Target, a DUF1027 domain-containing protein from Bacillota: MIVSRYRYQVVKTHLVEFDEELFYQKLTEILEKYDVIVGDFSGGQLRLKGFYYNERKNVPLDLKCVTIPEYIAEYCAYGCPYYVVEKIVPKQHSEEWTTSKK

Starting antibody Fv: VH: EVQLVESGGGLVQPGRSLRLSCAASGFEILFQEVHWVRQVPGKGLEWVSGIKPIRSKTGYVKSVKGRFTISRDNAKNSLYLQMNSLRAEDTALYYCVKAQLIDGDTLILQSWGQGTLVTVSS VL: DIQMTQSPSTLSASVGDRVTITCRASQSIDDYLAWYQQKPGKAPKFLIYKASSLHRGTPSRFSGSGDGTEFSLTISSLQPDDFATYYCLETYSEPFTFGQGTKVEIK

The two are predicted to dock like this:
Amino acid sequence: MIVSRYRYQVVKTHLVEFDEELFYQKLTEILEKYDVIVGDFSGGQLRLKGFYYNERKNVPLDLKCVTIPEYIAEYCAYGCPYYVVEKIVPKQHSEEWTTSKK
Amino acid sequence: EVQLVESGGGLVQPGRSLRLSCAASGFEILFQEVHWVRQVPGKGLEWVSGIKPIRSKTGYVKSVKGRFTISRDNAKNSLYLQMNSLRAEDTALYYCVKAQLIDGDTLILQSWGQGTLVTVSS
Amino acid sequence: DIQMTQSPSTLSASVGDRVTITCRASQSIDDYLAWYQQKPGKAPKFLIYKASSLHRGTPSRFSGSGDGTEFSLTISSLQPDDFATYYCLETYSEPFTFGQGTKVEIK
Repeated sequence: MIVSRYRYQVVKTHLVEFDEELFYQKLTEILEKYDVIVGDFSGGQLRLKGFYYNERKNVPLDLKCVTIPEYIAEYCAYGCPYYVVEKIVPKQHSEEWTTSKK
Repeated sequence: EVQLVESGGGLVQPGRSLRLSCAASGFEILFQEVHWVRQVPGKGLEWVSGIKPIRSKTGYVKSVKGRFTISRDNAKNSLYLQMNSLRAEDTALYYCVKAQLIDGDTLILQSWGQGTLVTVSS
Repeated sequence: DIQMTQSPSTLSASVGDRVTITCRASQSIDDYLAWYQQKPGKAPKFLIYKASSLHRGTPSRFSGSGDGTEFSLTISSLQPDDFATYYCLETYSEPFTFGQGTKVEIK
């Protein structure tokens, strides 16, 4: 069993309950850098894909959370169970909304 | 087609509470920034509050901080504004707004509802 | 908090005129300024972001300029459809602040 340095909170489920143990079994160090993870069962087994908050700069546009509905529509079969989870980090951010800090 | 329909406005006495609702369609509210913007009749616009997509990070204009609470219900695809300790200066038309963040840094107030009128008067 | 001072409050002009509306920020906001148009009884409509970038549906007679604390919106040849109130909005940091508005009237 791999113990992640991070905890994850469920923000949405569709046709499936969040299986925390299975999630951590599939979680990788590479995936831990993302802000949000979508888990789907389109191939019959849990697949994880990472996304960034929309506010992140200098990240691929197709990896922002606003594209999650498009990802599900393109890659998740009709009736595909999935969930969306958010990485929980210690509060260190300013109270400001995301702005450009050039 | 993006639509935002506000409700819950009305006449209320100072010091009372009111809850505004905004039913969203044509997009999933969980994945977009949504905001409240108000306009005093015959006067200008004021940004009131916003909530980030996914996470529950919220922001407020100083005059409502501690009295107003923005929230969303992802299952109902709805945005709310709980307004406590209402004052006469809170009288306004309240718009629900879908925002877009271009390139992670440029806020655009893209789609607006028709507004719901809140009148705070004794 | 950032204060946005918009001038003039009201502007009377004829169709075909070149009109300019100005907006001043109380501190530098780089180019994080947007312009909105509002007609009576309607919600505001987005025109310009990042001081000078036109939204896809914004007519080319509209232009924006500025950086730092001084910004302007120019309509090169005023049309009947441009009869509205215009607001600048700083999007540099919360709380986001609108200018007071400029009403553009015909005549």

Heavy and light chain residues carry the prefixes H: and L:, target residues carry none, and each chain is numbered sequentially. All structures and substitution effects were computed, not measured.

The starting site spanned strand residues V11, K12, V36 and E86, a loop bearing Y53, N54, E55 and K57, and helical C65, I68 and P69. The heavy chain covered this surface, and both chains reached the C-terminal stretch around W97.

## Round 1: H:E28L and H:R55L

Our calculations indicated that H:E28L with H:R55L strongly disfavored complex formation. H:E28, in CDR-H1, had formed a salt bridge with K12, while H:R55, in CDR-H2, had paired with E55 and rested against Y53. Leucine can supply neither charge, a plausible reason why the variant could not be placed reliably.

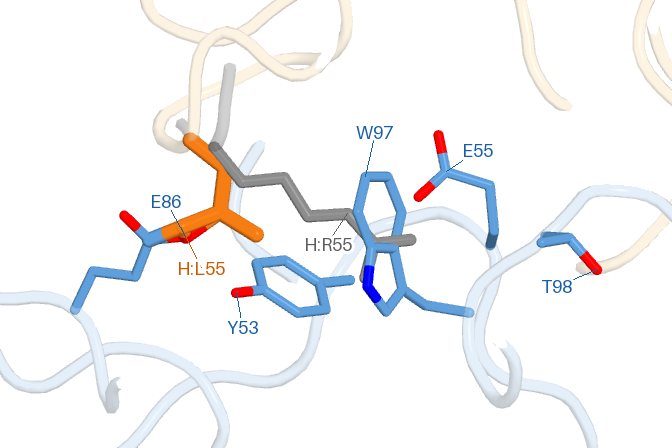
H:R55L near Y53, E55 and W97, with the old side chain gray, the new one orange and target residues blue. Each close-up shows one of several predicted models, with close polar atoms joined by dashes; the text follows the consensus of the predictions, so the two can differ.

## Round 2: H:E28Q and H:P53L

With H:E28Q and H:P53L, predicted affinity fell. The K12 salt bridge became a hydrogen bond, and the CDR-H2 leucine added C65 to proline's contact with N54. The binder shifted, losing the H:F31 backbone hydrogen bond to N54 and the contacts of H:E33 and H:H35 with W97. Either substitution could have been responsible.

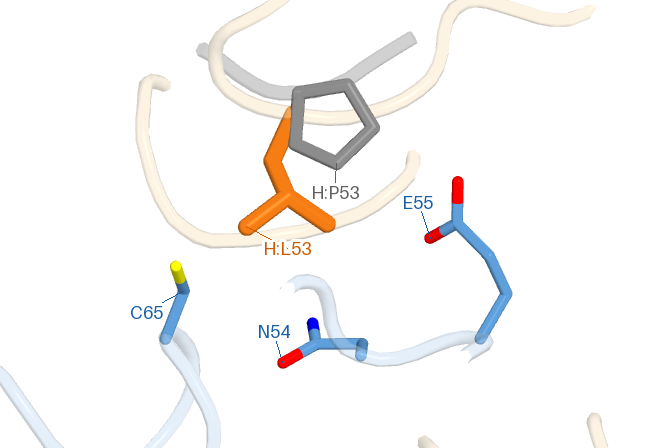
H:P53L beside N54, E55 and C65.

## Round 3: H:L101F

The modelled complex bearing H:L101F was likely no different in strength from the best design so far. This CDR-H3 leucine had touched N54, E55 and T98. Phenylalanine kept only N54, and H:H35 left W97, suggesting that the lost contacts contributed little.

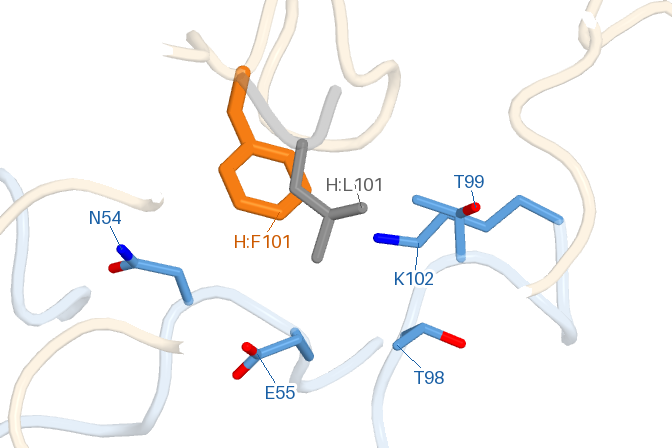
H:L101F near N54, E55 and T98.

## Round 4: H:D105E and L:S93R

Our calculations indicated that H:D105E with L:S93R was neutral toward complex formation. In CDR-H3, aspartate had lain against K57 and S100, hydrogen bonding to the latter; glutamate kept only a bond to S100, through its backbone. In CDR-L3, arginine merely grazed T99, as serine had. L:E94 lost a hydrogen bond to W97.

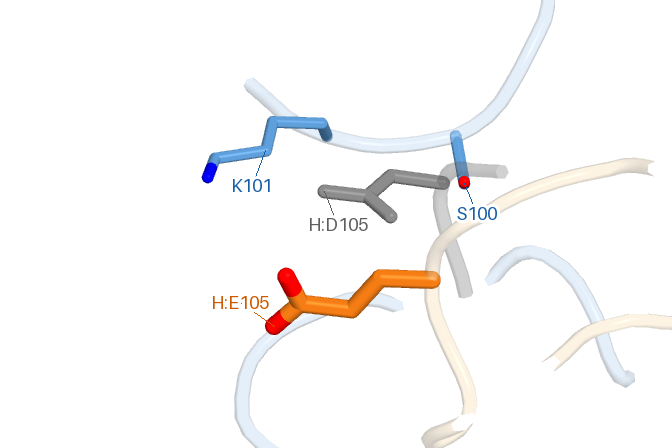
H:D105E near S100 and K101, with the old binder laid onto the new pose.

## Round 5: H:E28R and H:F31G

With H:E28R and H:F31G, predicted affinity dropped sharply, and no dependable pose emerged. Arginine put a positive charge where glutamate had paired with K12, and glycine removed the CDR-H1 ring that had covered I68 and P69. Repulsion and lost hydrophobic contact may both have contributed.

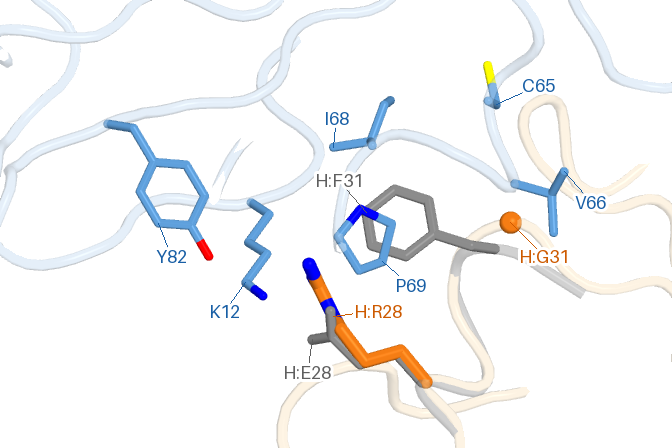
H:F31G and H:E28R near K12, I68 and P69, with the variant laid onto the earlier pose.

## Round 6: H:F31L

The modelled complex bearing H:F31L was likely looser than with the best design so far. Leucine still reached I68 and P69, but its backbone no longer bonded to N54, and L:E94 lost a hydrogen bond to W97. Hydrophobicity alone seemed insufficient: phenylalanine's shape may have helped position the backbone.

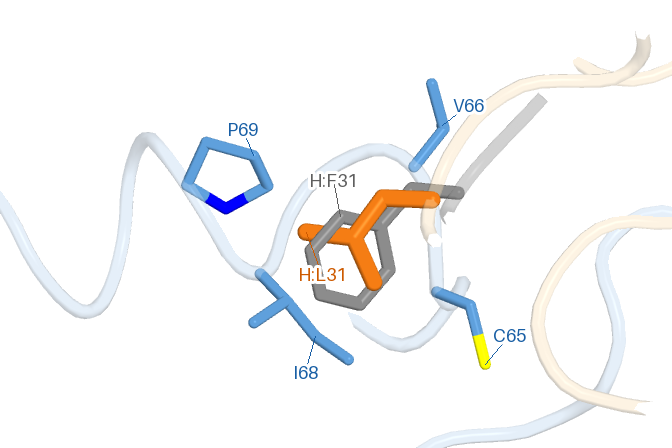
H:F31L beside C65, V66, I68 and P69.

## Round 7: H:Q32E

Our calculations indicated that H:Q32E neither favored nor disfavored complex formation. Both side chains only brushed V66 from CDR-H1, so the added charge found no partner. L:E94 again lost a hydrogen bond to W97, which suggested that this loss did not explain the previous round.

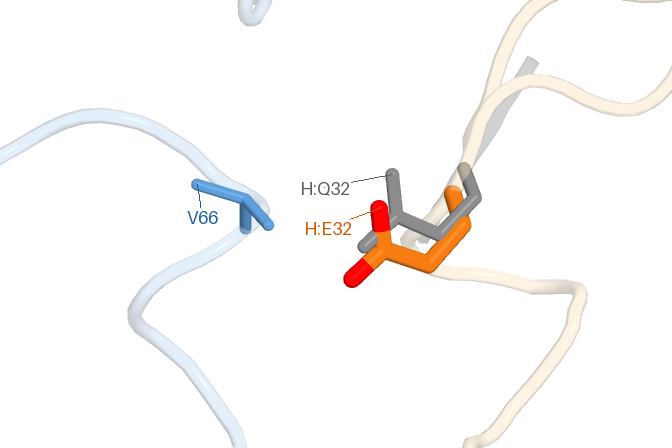
H:Q32E near V66.

## Round 8: H:F31W and H:G50R

With H:F31W and H:G50R, expected affinity declined. Tryptophan kept I68 and P69 and reached V84, but lacked the backbone bond to N54. In CDR-H2, arginine found no lasting partner where glycine had skimmed W97. The binder moved, and W97 lost contacts with H:E33, H:H35 and L:E94. Either added bulk could have forced the shift.

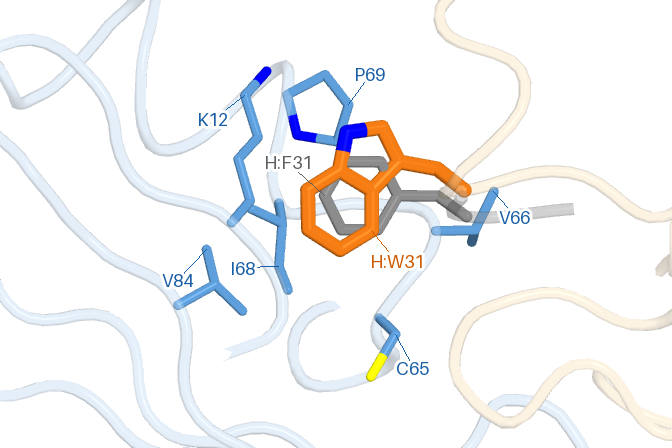
H:F31W near I68, P69 and V84.

## Round 9: H:G59L and L:K50Y

The modelled complex bearing H:G59L and L:K50Y was likely as tight as with the best design so far. The CDR-H2 leucine settled against W97, which glycine had hardly reached, while neither CDR-L2 residue engaged the target consistently. Extra hydrophobic contact with W97 brought no evident benefit.

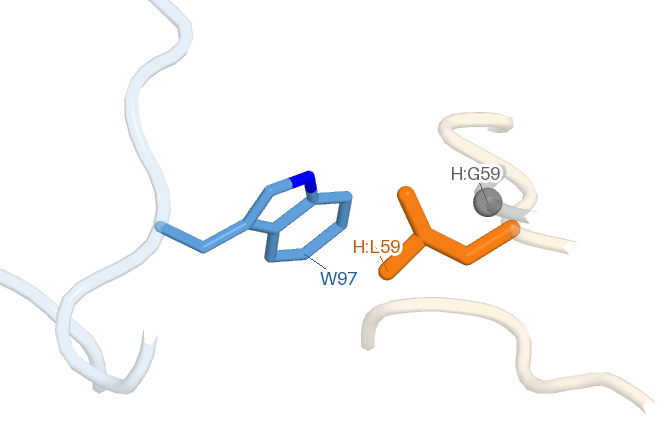
H:G59L beside W97.

## Round 10: H:D103L

Our calculations indicated that H:D103L was neutral toward binding. This CDR-H3 aspartate had only fringed K57 and K64, and leucine made no persistent contact. The binder shifted, bringing H:L101 against K64 and taking H:E33, H:H35 and H:K52 off W97, at no apparent net cost.

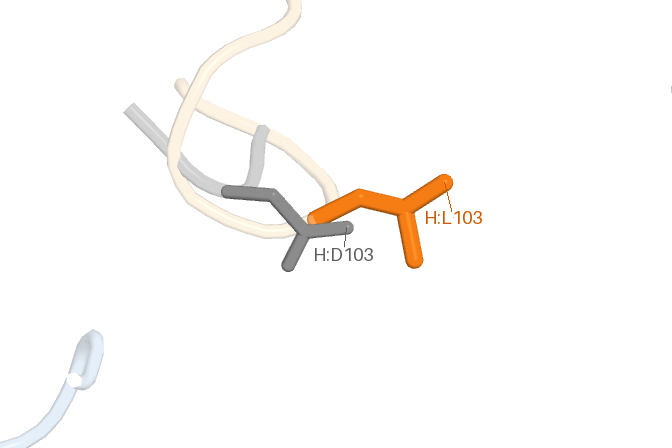
H:D103L, with the old binder laid onto the new pose and no target residue close enough to draw.

## Round 11: H:G104T

With H:G104T, predicted affinity rose, and this became the best design so far. The CDR-H3 glycine had lightly touched N54, E55, R56, K64 and T98; threonine made a backbone hydrogen bond to K64. In the shifted pose, H:L101 gained L61, while H:E33, H:H35 and H:K52 left W97. Replacing flexible glycine may have steadied the loop in this arrangement.

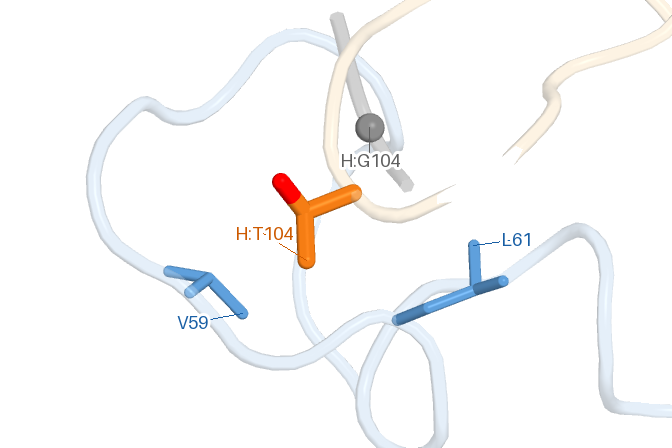
H:G104T near V59 and L61, with the old binder laid onto the new pose.

## Round 12: H:E28F

The modelled complex bearing H:E28F was likely looser than with the best design so far, which now carried H:T104. Phenylalanine traded the K12 salt bridge for contact with P69. Made alone, this substitution gave the clearest evidence that the position needed its negative charge.

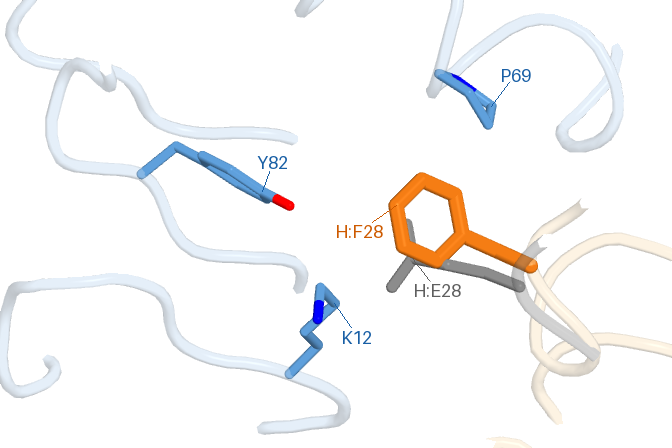
H:E28F near K12, P69 and Y82.

## Round 13: H:D105E

Our calculations indicated that H:D105E alone left complex formation essentially unchanged. Aspartate had no regular partner in the current pose, and the longer glutamate only grazed K57, N58, K64, K101 and K102. Being near lysines was apparently not enough without a settled salt bridge.

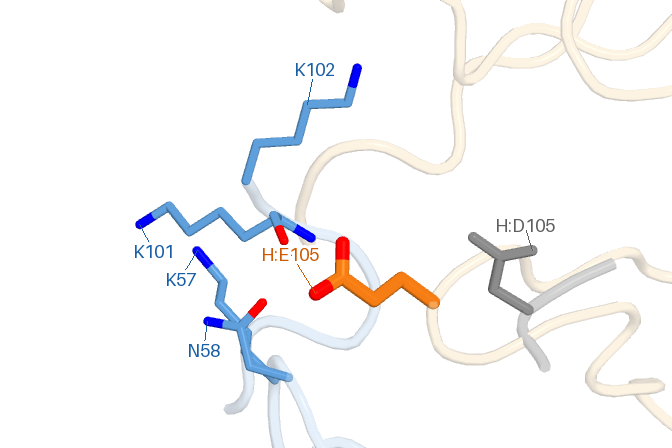
H:D105E near K57, N58, K101 and K102.

## Round 14: H:P53S

With H:P53S, computed affinity increased, and the substitution joined H:T104 in the best design so far. Proline had simply leaned on N54, whereas serine hydrogen bonded to it. A small polar residue seemed well matched to the target's amide side chain.

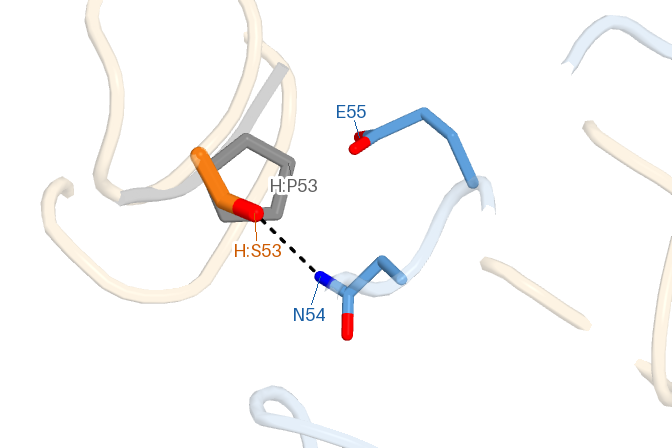
H:P53S beside N54 and E55.

## Round 15: H:L30A and H:F31N

The modelled complex bearing H:L30A and H:F31N was likely far looser than with the best design so far, and its pose was uncertain. H:L30 had lain against V11 and K12, and H:F31 against I68 and P69 while bonding to N54. Shrinking one and making the other polar probably stripped CDR-H1 of its hydrophobic footing, though their shares could not be separated.

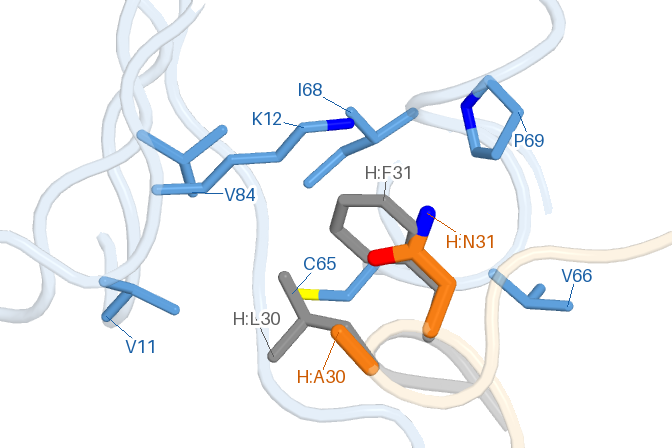
H:F31N and H:L30A near V11, K12, I68 and P69, with the variant laid onto the earlier pose.

## Round 16: H:I54F

Our calculations indicated that H:I54F disfavored complex formation. This CDR-H2 isoleucine had nestled among V36, Y53, C65 and E86. Phenylalanine kept these and added V11, I68 and V84, while the binder shifted and H:E33, H:H35 and H:K52 regained W97. The broader contact did not explain the decline; the ring may have been too bulky to preserve the pose.

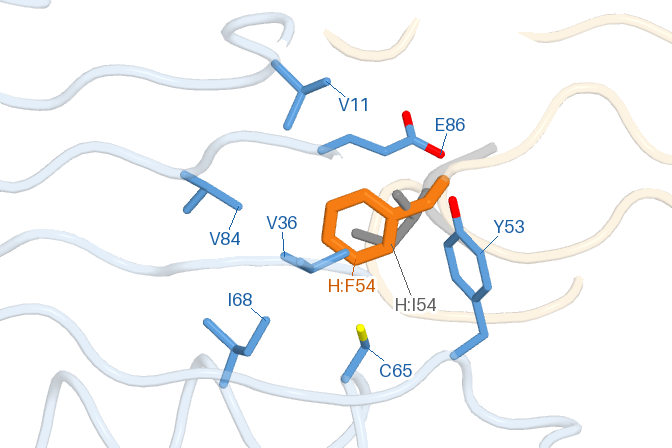
H:I54F among V11, V36, Y53, C65, I68, V84 and E86.

## Round 17: H:T58N and H:T104E

With H:T58N and H:T104E, predicted affinity rose, and both were carried forward. Glutamate retained the backbone bond to K64 and extended against V59, without forming a salt bridge. Neither threonine nor asparagine at H:58, in CDR-H2, held a target contact. Glutamate's reach was therefore the more visible explanation, but neither substitution was tested alone.

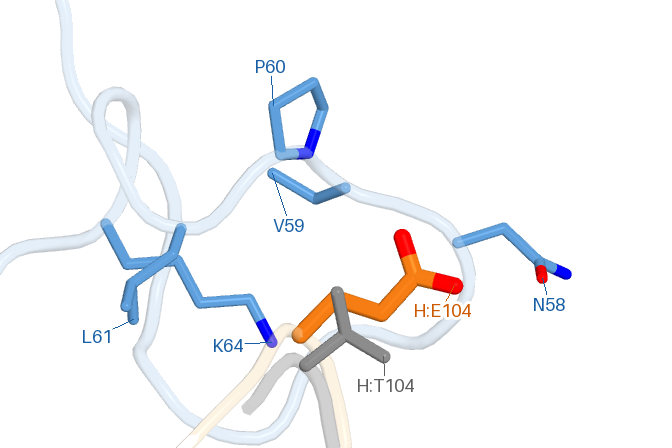
H:T104E near N58, V59, P60, L61 and K64.

## Round 18: H:S53N

The modelled complex bearing H:S53N was likely much looser than with the best design so far. Asparagine still touched N54 but hydrogen bonded to E55 instead, and neighboring H:I54 exchanged Y53 for V11. Polarity alone was evidently insufficient, and the larger side chain may have dislodged its neighbor.

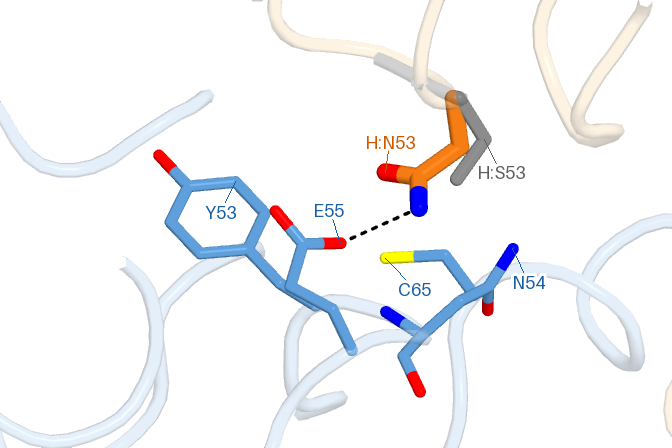
H:S53N near Y53, N54, E55 and C65.

## The final design

The best design overall came from round 17 and differed from the start by H:P53S, H:T58N and H:G104E. It was predicted to bind far better, with a confidently modelled interface.

Final sequence: VH: EVQLVESGGGLVQPGRSLRLSCAASGFEILFQEVHWVRQVPGKGLEWVSGIKSIRSKNGYVKSVKGRFTISRDNAKNSLYLQMNSLRAEDTALYYCVKAQLIDEDTLILQSWGQGTLVTVSS VL: DIQMTQSPSTLSASVGDRVTITCRASQSIDDYLAWYQQKPGKAPKFLIYKASSLHRGTPSRFSGSGDGTEFSLTISSLQPDDFATYYCLETYSEPFTFGQGTKVEIK

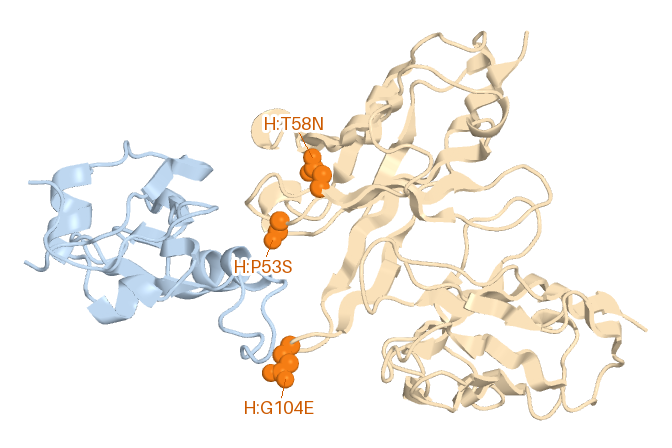
The final complex, with the target pale blue, the binder pale orange and side chains differing from the start as orange spheres.

## What this target wanted

The predictions favored an interface carried by the heavy chain. In CDR-H1, they favored an acid at H:28 facing K12, and phenylalanine at H:31 covering I68 and P69 with its backbone bonded to N54. In CDR-H2, they favored a small hydrogen-bonding serine at H:53 for N54, and isoleucine at H:54 among V36, Y53, C65 and E86. Hydrophobic H:L30 against V11 and K12, and positive H:R55 against Y53 and E55, also appeared worth keeping, although each was changed only in a pair.

In CDR-H3, threonine or glutamate at H:104 supported a backbone bond to K64, with glutamate also reaching V59. H:L101 lay against N54 and L61, and had tolerated phenylalanine in the starting pose. H:E33 ended near the like-charged E55, a possible liability that went untested.

The predictions argued against removing the H:28 charge, replacing H:F31, or enlarging H:S53 or H:I54. They showed no reward for pursuing W97 or for fleeting contacts with lysines, and favored well-fitted side chains and specific polar bonds over sheer extent of contact.